# Nanobody mutations at a helix and loop site of a bacterial prolyl oligopeptidase

A loop phenylalanine, touched by several residues of the starting nanobody, marks this site on a bacterial prolyl oligopeptidase. Nearby lie a proline, a helix face and a second phenylalanine on a strand.

Target: MISFAQVRIARPTNQLTKVIPFYTEGLGLPQLSSFTDHAGYSGVMVGLPGREYHLEFTQHEAGSPGAAPTKDNLLVLYIPDPTEFSKAVVRLQNLGYFPVSPENPYWQDKSFTFEDPDGWRVVLFRGTWGEVE

Starting nanobody: EVQLVESGGGLVQAGGSLRLSCAASGFKSGVPSMGWYRQAPGKQRVVVASILNGNQEWYPDSVKGRFTISRDNAKNTVYLQMNSLKPEDTAVYYCAKHDSNEEPIRHWGQGTQVTVSS

Predicted complex (target, then binder):
Amino acid sequence: MISFAQVRIARPTNQLTKVIPFYTEGLGLPQLSSFTDHAGYSGVMVGLPGREYHLEFTQHEAGSPGAAPTKDNLLVLYIPDPTEFSKAVVRLQNLGYFPVSPENPYWQDKSFTFEDPDGWRVVLFRGTWGEVE
Amino acid sequence: EVQLVESGGGLVQAGGSLRLSCAASGFKSGVPSMGWYRQAPGKQRVVVASILNGNQEWYPDSVKGRFTISRDNAKNTVYLQMNSLKPEDTAVYYCAKHDSNEEPIRHWGQGTQVTVSS
């Protein structure tokens, strides 16, 4: 098994100013860092509190791939506390982000799927993996 | 272009019922997720019901069991049945339509006023 310290999940966007608020204001994730005009790129890093990984979004001045590649490209957040789960679902909807039906029906129960402005999907799941699966 | 027209609001006594309608036009291709929001004077607009682009419904605890969202796909219309109304339900009610390329929601109607007297 390889040894590593951190995980970065990176993806491109053509609309940083629209995408980042989904994660920071919508999901409440802290912005860790940002940069502008670095070899034609601008980028923002968003943390996952209490975890050793983060998300990175990058935009190139000449254009980037825009849309999510499929509706099955998921970030799944397991939220075992029912109160915290409900707060997250209400928070996103009050900011104007609606849930959508998942492609895989496995996610229809105990979870709600949201799309960021590029169609990248985030699943909020009431529970944890590995105990009832 | 997307147009959303809310109707069915009015004055009702506490304990009464109202049915709101939201007629959607100008946006096609599939069945979108839709929802109802309300905004009382001086407060933020808050969600009171959602129906996904399928069959899953969601309600906040404040209205669960009293409000029911539904839709008629043939008429492109979404409904909110409101039962056991309380004075705290007094607000302007708005419908909204999910646009996967436009987040957050960017299409609101003018709303319909619901006033619940004690």

The binder's CDR3 meets the loop around target F98, while CDR2 and the framework reach target F112 and the helix carrying Q93. Numbering is sequential along each chain, and residues belong to the binder unless marked as the target's. All structures and binding effects are computed and await experimental testing.

## L52F+W58I+H98Q

In the starting design, the first reference, L52 touches target P99 and V100, W58 covers target V89, V90, Q93 and F112, and H98 meets target F98 and V100. The variant is predicted to bind more tightly and becomes the reference.

In a shifted pose, F52 bridges target P99 and F112, I58 lies against target F85, S86, V89 and F112, and Q98 retains target F98. V47 and P60 gain target V90. Redistributing hydrophobic bulk plausibly improves the fit to the helix.

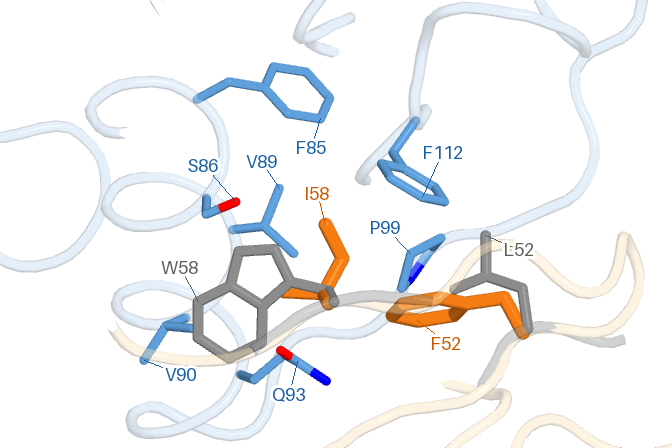
W58I and L52F (old side chains gray, new orange) near target F85, V89, P99 and F112 (blue), with the old binder laid onto the new pose. In every panel, a dashed line is a polar contact in that particular model; some don't hold up in repeat predictions, and the text doesn't count them.

## Y59F+P104R

Y59 grazes target S86 and V90, and P104 now has no lasting contact. The pair gives a predicted gain and is carried forward. F59 remains peripheral, R104 forms a salt bridge with target E115, and E103 gains hydrogen bonds to target S101. These polar contacts may explain the gain.

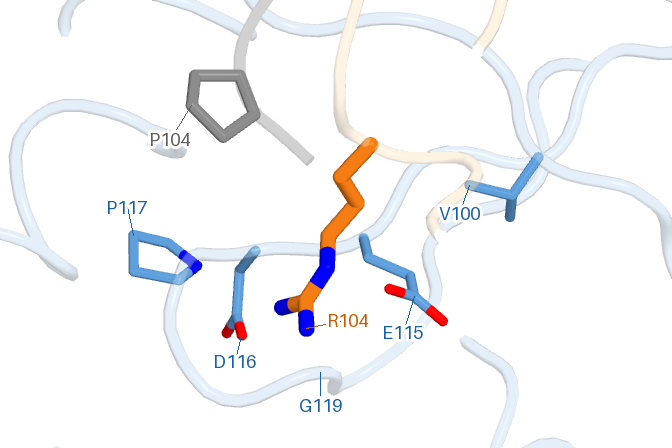
P104R near target V100 and E115, with the old binder laid onto the new pose.

## N55G+E103G+R106D

N55 makes no stable contact, E103 touches target V100 and hydrogen-bonds to target S101, and R106 rests on target F98. The combination is expected to help and becomes the reference.

G103 only skims the loop, G55 and D106 have no steady partners, and the bridge to target E115 disappears. However, D61 pairs with target K87, I58 meets target S86 and Q98 regains target F98. Shedding bulk in CDR3 may let the wider interface settle.

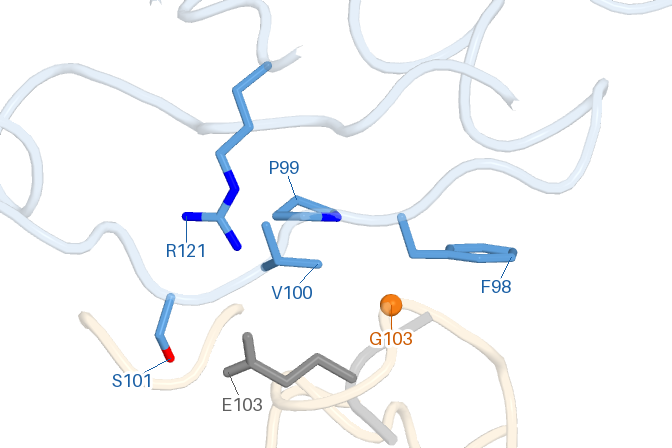
E103G beside target F98, P99, V100 and S101.

## E102S+I105V

E102 brushes target V100, and I105 leans on target F98. A predicted loss leaves the reference unchanged. Both replacements keep those partners, and Y37 and G103 gain contacts with target F98, so the contacts do not explain the result.

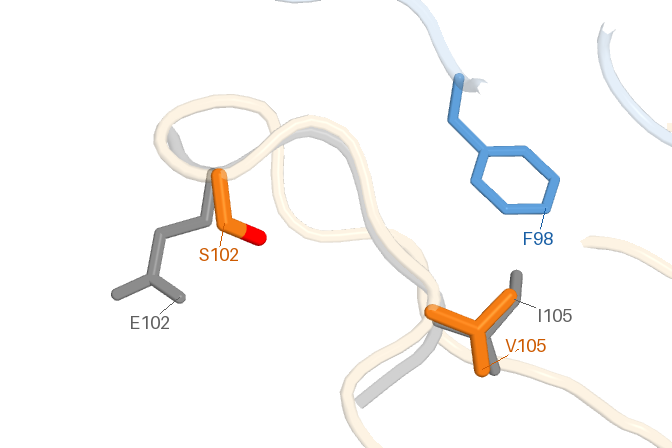
I105V and E102S with target F98.

## Q98L+S100E+I105A

Q98 and I105 touch target F98, while Q98 and S100 hydrogen-bond to the target backbone at P99 and S101, respectively. The variant is predicted to bind more weakly. E100 preserves its backbone bond and the packing persists, but leucine cannot supply the bond to target P99, a likely cost.

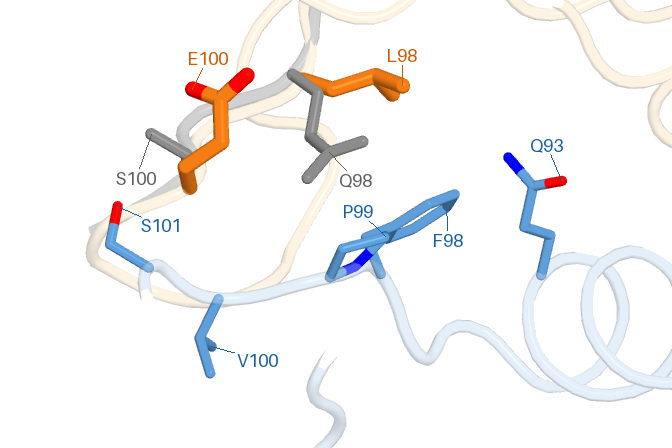
S100E and Q98L along target F98, P99 and S101.

## F59Y+G103W

F59 lightly touches the target helix, and G103 the target loop. The predicted loss is large. Y59 stays peripheral and W103 gains a backbone bond to target F98, but S100 loses its bond to target S101. The bulky indole may displace CDR3.

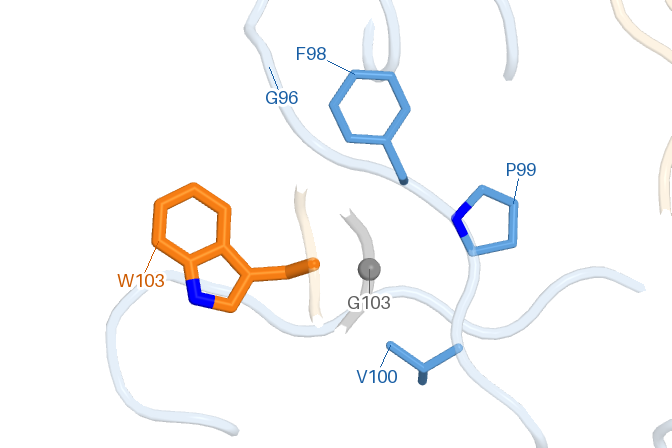
G103W beside target G96, F98 and V100.

## F52Y+Q98V+I105Y

F52 spans target P99 and F112, Q98 bonds to target P99, and both Q98 and I105 contact target F98. These mutations are expected to hurt considerably. All three replacements touch target F98, but the position 98 hydrogen bond disappears, as do helix contacts at target F85, S86 and K87. Loop packing apparently cannot compensate.

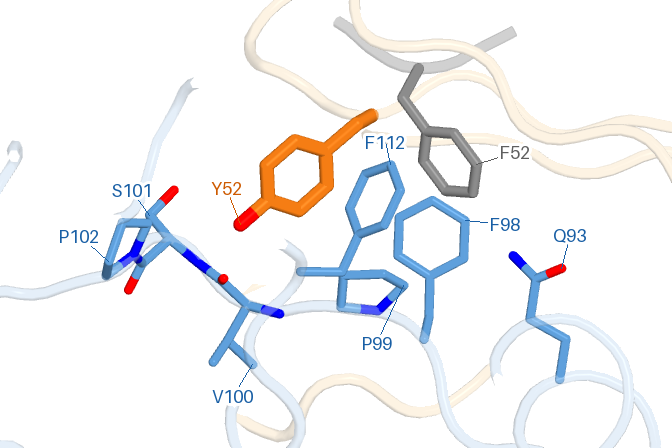
F52Y among target F98, P99 and F112.

## Q98L+I105A

Q98 and I105 sit against target F98, with Q98 also bonded to target P99. Replacing both is predicted to destabilize the complex. L98 lacks the hydrogen bond and A105 has no lasting contact, and either could matter. The loss thus also arises without S100E.

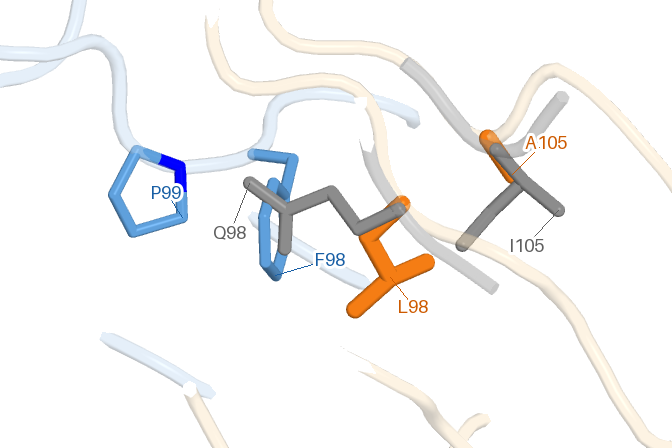
Q98L and I105A beside target F98 and P99.

## F52Y+Q56I+D99N

F52 and Q56 share target F112, F52 also meets target P99, and D99 has no steady partner. Much weaker binding is predicted. The packing partners remain and Y52 adds a hydrogen bond to target Q93, so the contacts offer no clear explanation.

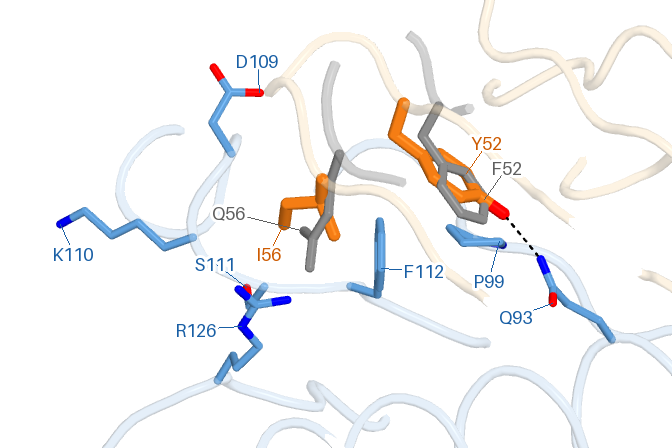
F52Y and Q56I near target Q93, P99 and F112.

## S100Y+G103L+R104M

S100 shares a backbone hydrogen bond with target S101, while G103 and R104 only brush the loop. The variant brings a large predicted loss. Y100 trades that bond for packing against target V100, and L103 and M104 hardly engage. Larger side chains at 100 and 103 may keep the backbones apart.

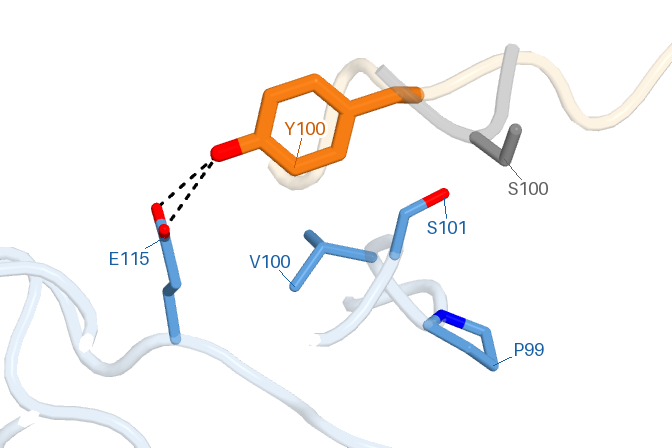
S100Y beside target V100 and S101.

## F52Y+Q98K

F52 contacts target P99 and F112, and Q98 engages target F98 and P99. This pair is predicted to destabilize the complex strongly. Both replacements keep their packing partners, but K98 lacks the bond to target P99. The pose shifts and contacts with target F85, S86 and K87 vanish, probably adding to the cost.

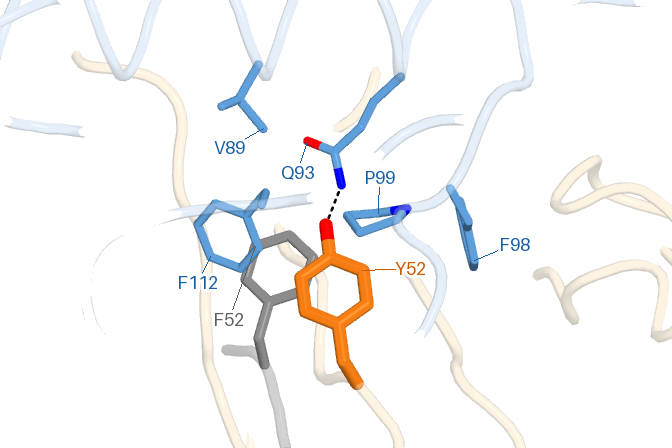
F52Y near target Q93, P99 and F112.

## F52E+Q56P

F52 and Q56 both lie against target F112, with F52 also covering target P99. The mutations are expected to hurt badly. E52 leaves target P99 and hydrogen-bonds to target Q93, while P56 touches target F85 and F112. A carboxylate probably suits this nonpolar patch poorly, and proline may strain CDR2.

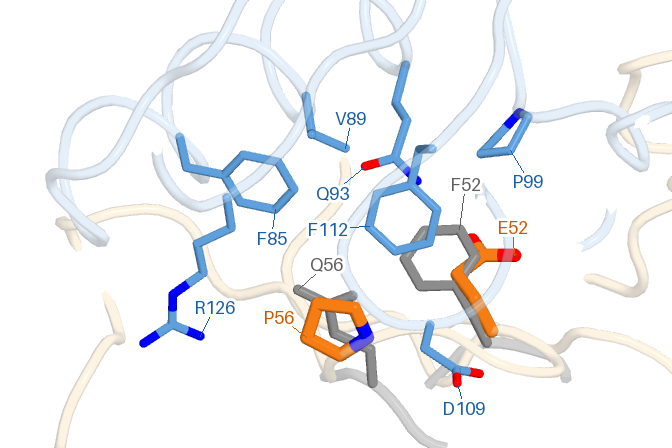
F52E and Q56P among target F85, Q93, P99 and F112.

## F52L+F59T+E102I

F52 bridges target P99 and F112, whereas F59 and E102 make only glancing contacts. The result is a predicted loss. L52 keeps both partners, but T59 and I102 disengage, and the shifted binder loses target F85, S86 and K87. Leucine may support the reference pose less well than a phenyl ring.

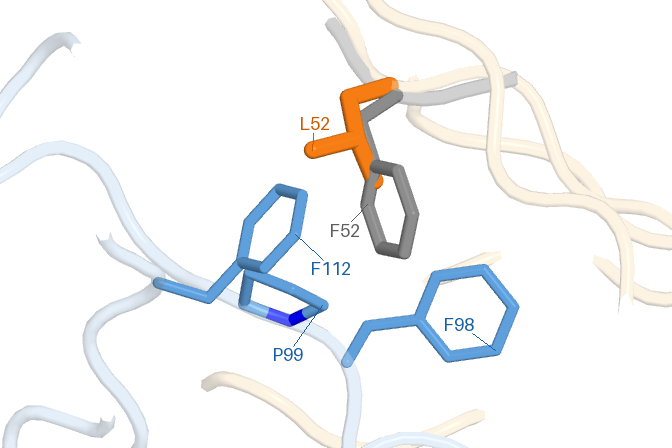
F52L near target F98, P99 and F112, with the old binder laid onto the new pose.

## S50R+F52I+I105R

S50 hydrogen-bonds to target Q93, F52 covers target P99 and F112, and I105 meets target F98. The variant is predicted to bind far more weakly. It cannot be placed reliably, so its contacts are unknown. Arginine may be too large for the space S50 occupies.

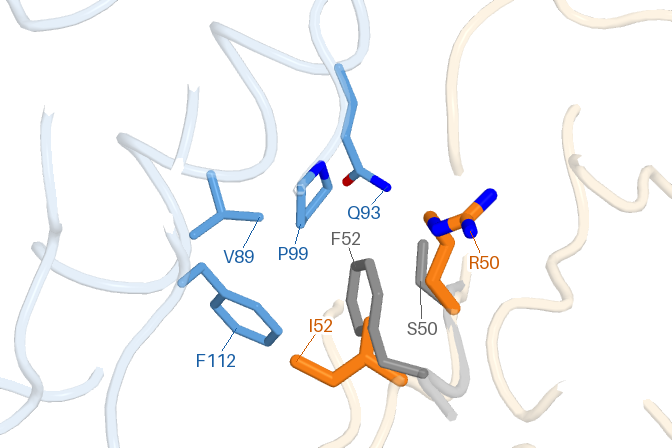
F52I and S50R near target Q93, P99 and F112, with the variant laid onto the reference pose.

## Q56V+Q98L+N101W

Q56 touches target F112, Q98 engages target F98 and P99, and N101 grazes target V100. Together the mutations are expected to hurt. Packing partners are unchanged and W101 remains marginal, leaving the missing hydrogen bond to target P99 as a plausible cause.

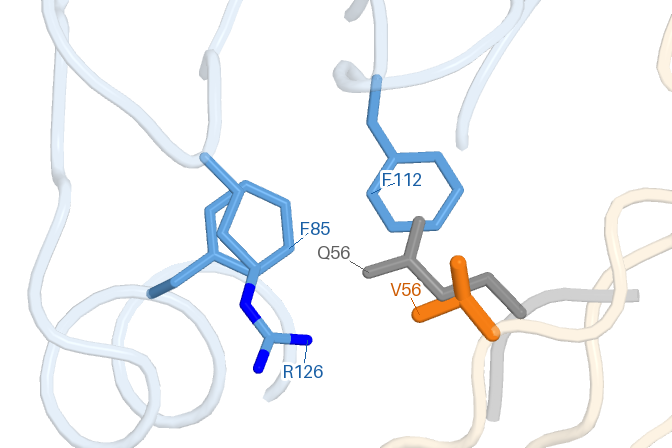
Q56V near target F85, F112 and R126.

## F52L+Q98F+I105L

F52 rests on target P99 and F112, Q98 and I105 on target F98, and Q98 also bonds to target P99. Weaker binding is predicted. In a shifted pose, L52 and the new phenylalanine touch target F98, and L105 makes a backbone bond to target G96. Q56 loses target F112 and I58 loses target F85 and S86, which may outweigh those additions.

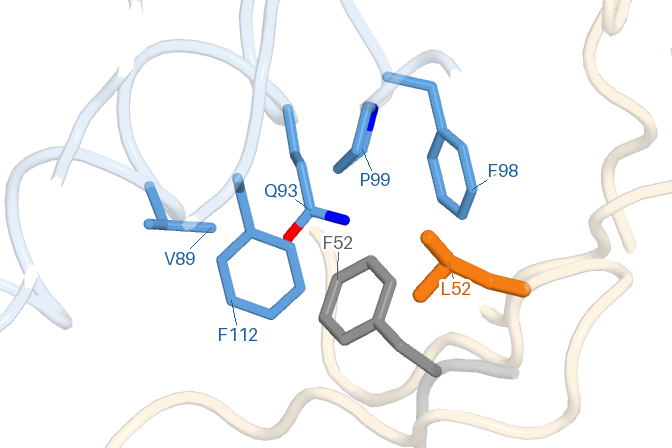
F52L among target F98, P99 and F112.

## F52E+Q98Y+I105M

The original residues together cover target F98, P99 and F112. Replacing them produces a large predicted loss. The pose moves, and E52, Y98 and M105 hydrogen-bond to target Q108, E115 and G96, respectively. These bonds seem a poor exchange for packing at target F85, S86 and V90, and between position 52 and target F112.

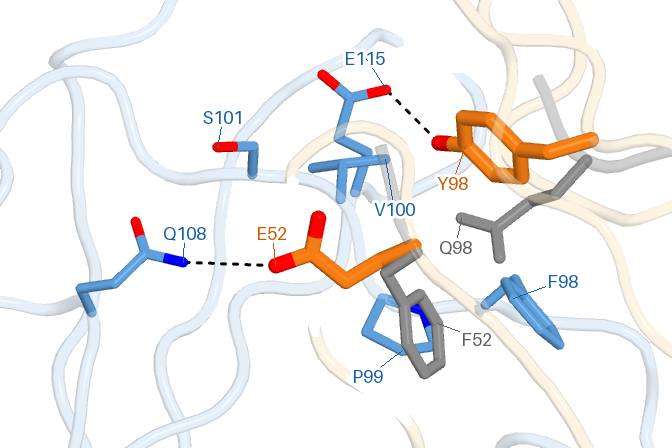
F52E and Q98Y near target F98, Q108 and E115, with the old binder laid onto the new pose.

## F52L+G103V

F52 lies across target P99 and F112, while G103 skims the loop. The pair is predicted to destabilize the complex greatly. L52 keeps its partners, and V103 touches target Y97, V100 and E115 and bonds to the target F98 backbone. The binder shifts and loses target F85, S86 and K87, again suggesting that extra loop contacts cannot replace helix contacts.

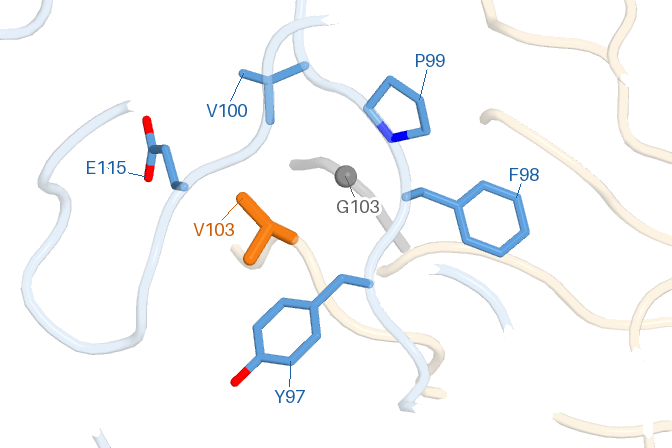
G103V among target Y97, F98, V100 and E115.

## L52F+N55G+W58I+Y59F+H98Q+E103G+P104R+R106D

The best design combines the mutations of the first three variants. It has a confidently modelled interface and is predicted to bind far more tightly than the starting nanobody.

Final nanobody: EVQLVESGGGLVQAGGSLRLSCAASGFKSGVPSMGWYRQAPGKQRVVVASIFNGGQEIFPDSVKGRFTISRDNAKNTVYLQMNSLKPEDTAVYYCAKQDSNEGRIDHWGQGTQVTVSS

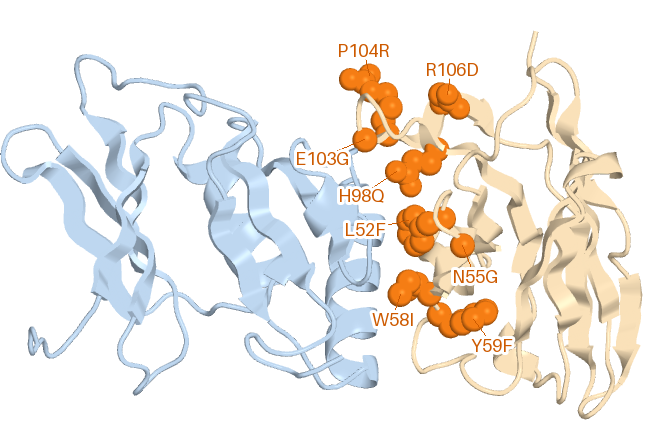
The final complex, with the target pale blue, the binder pale orange and the mutated side chains as orange spheres.

## What the predictions favor

Because mutations come in groups, preferences at single positions are inferences. The predictions favor a hydrophobic CDR2 core, with phenylalanine at 52 across target P99 and F112 and isoleucine at 58 against the helix. Around it, V47 and P60 cover target V90, small polar S50 bonds to target Q93, and acidic D61 pairs with target K87.

In CDR3, they favor glutamine at 98, which both touches target F98 and bonds to the target P99 backbone, along with isoleucine at 105, glycine at 103 and an intact backbone bond from position 100 to target S101. They disfavor variants with tyrosine, aliphatic or acidic residues at 52, bulk at 103, or extra loop contacts gained at the expense of the helix.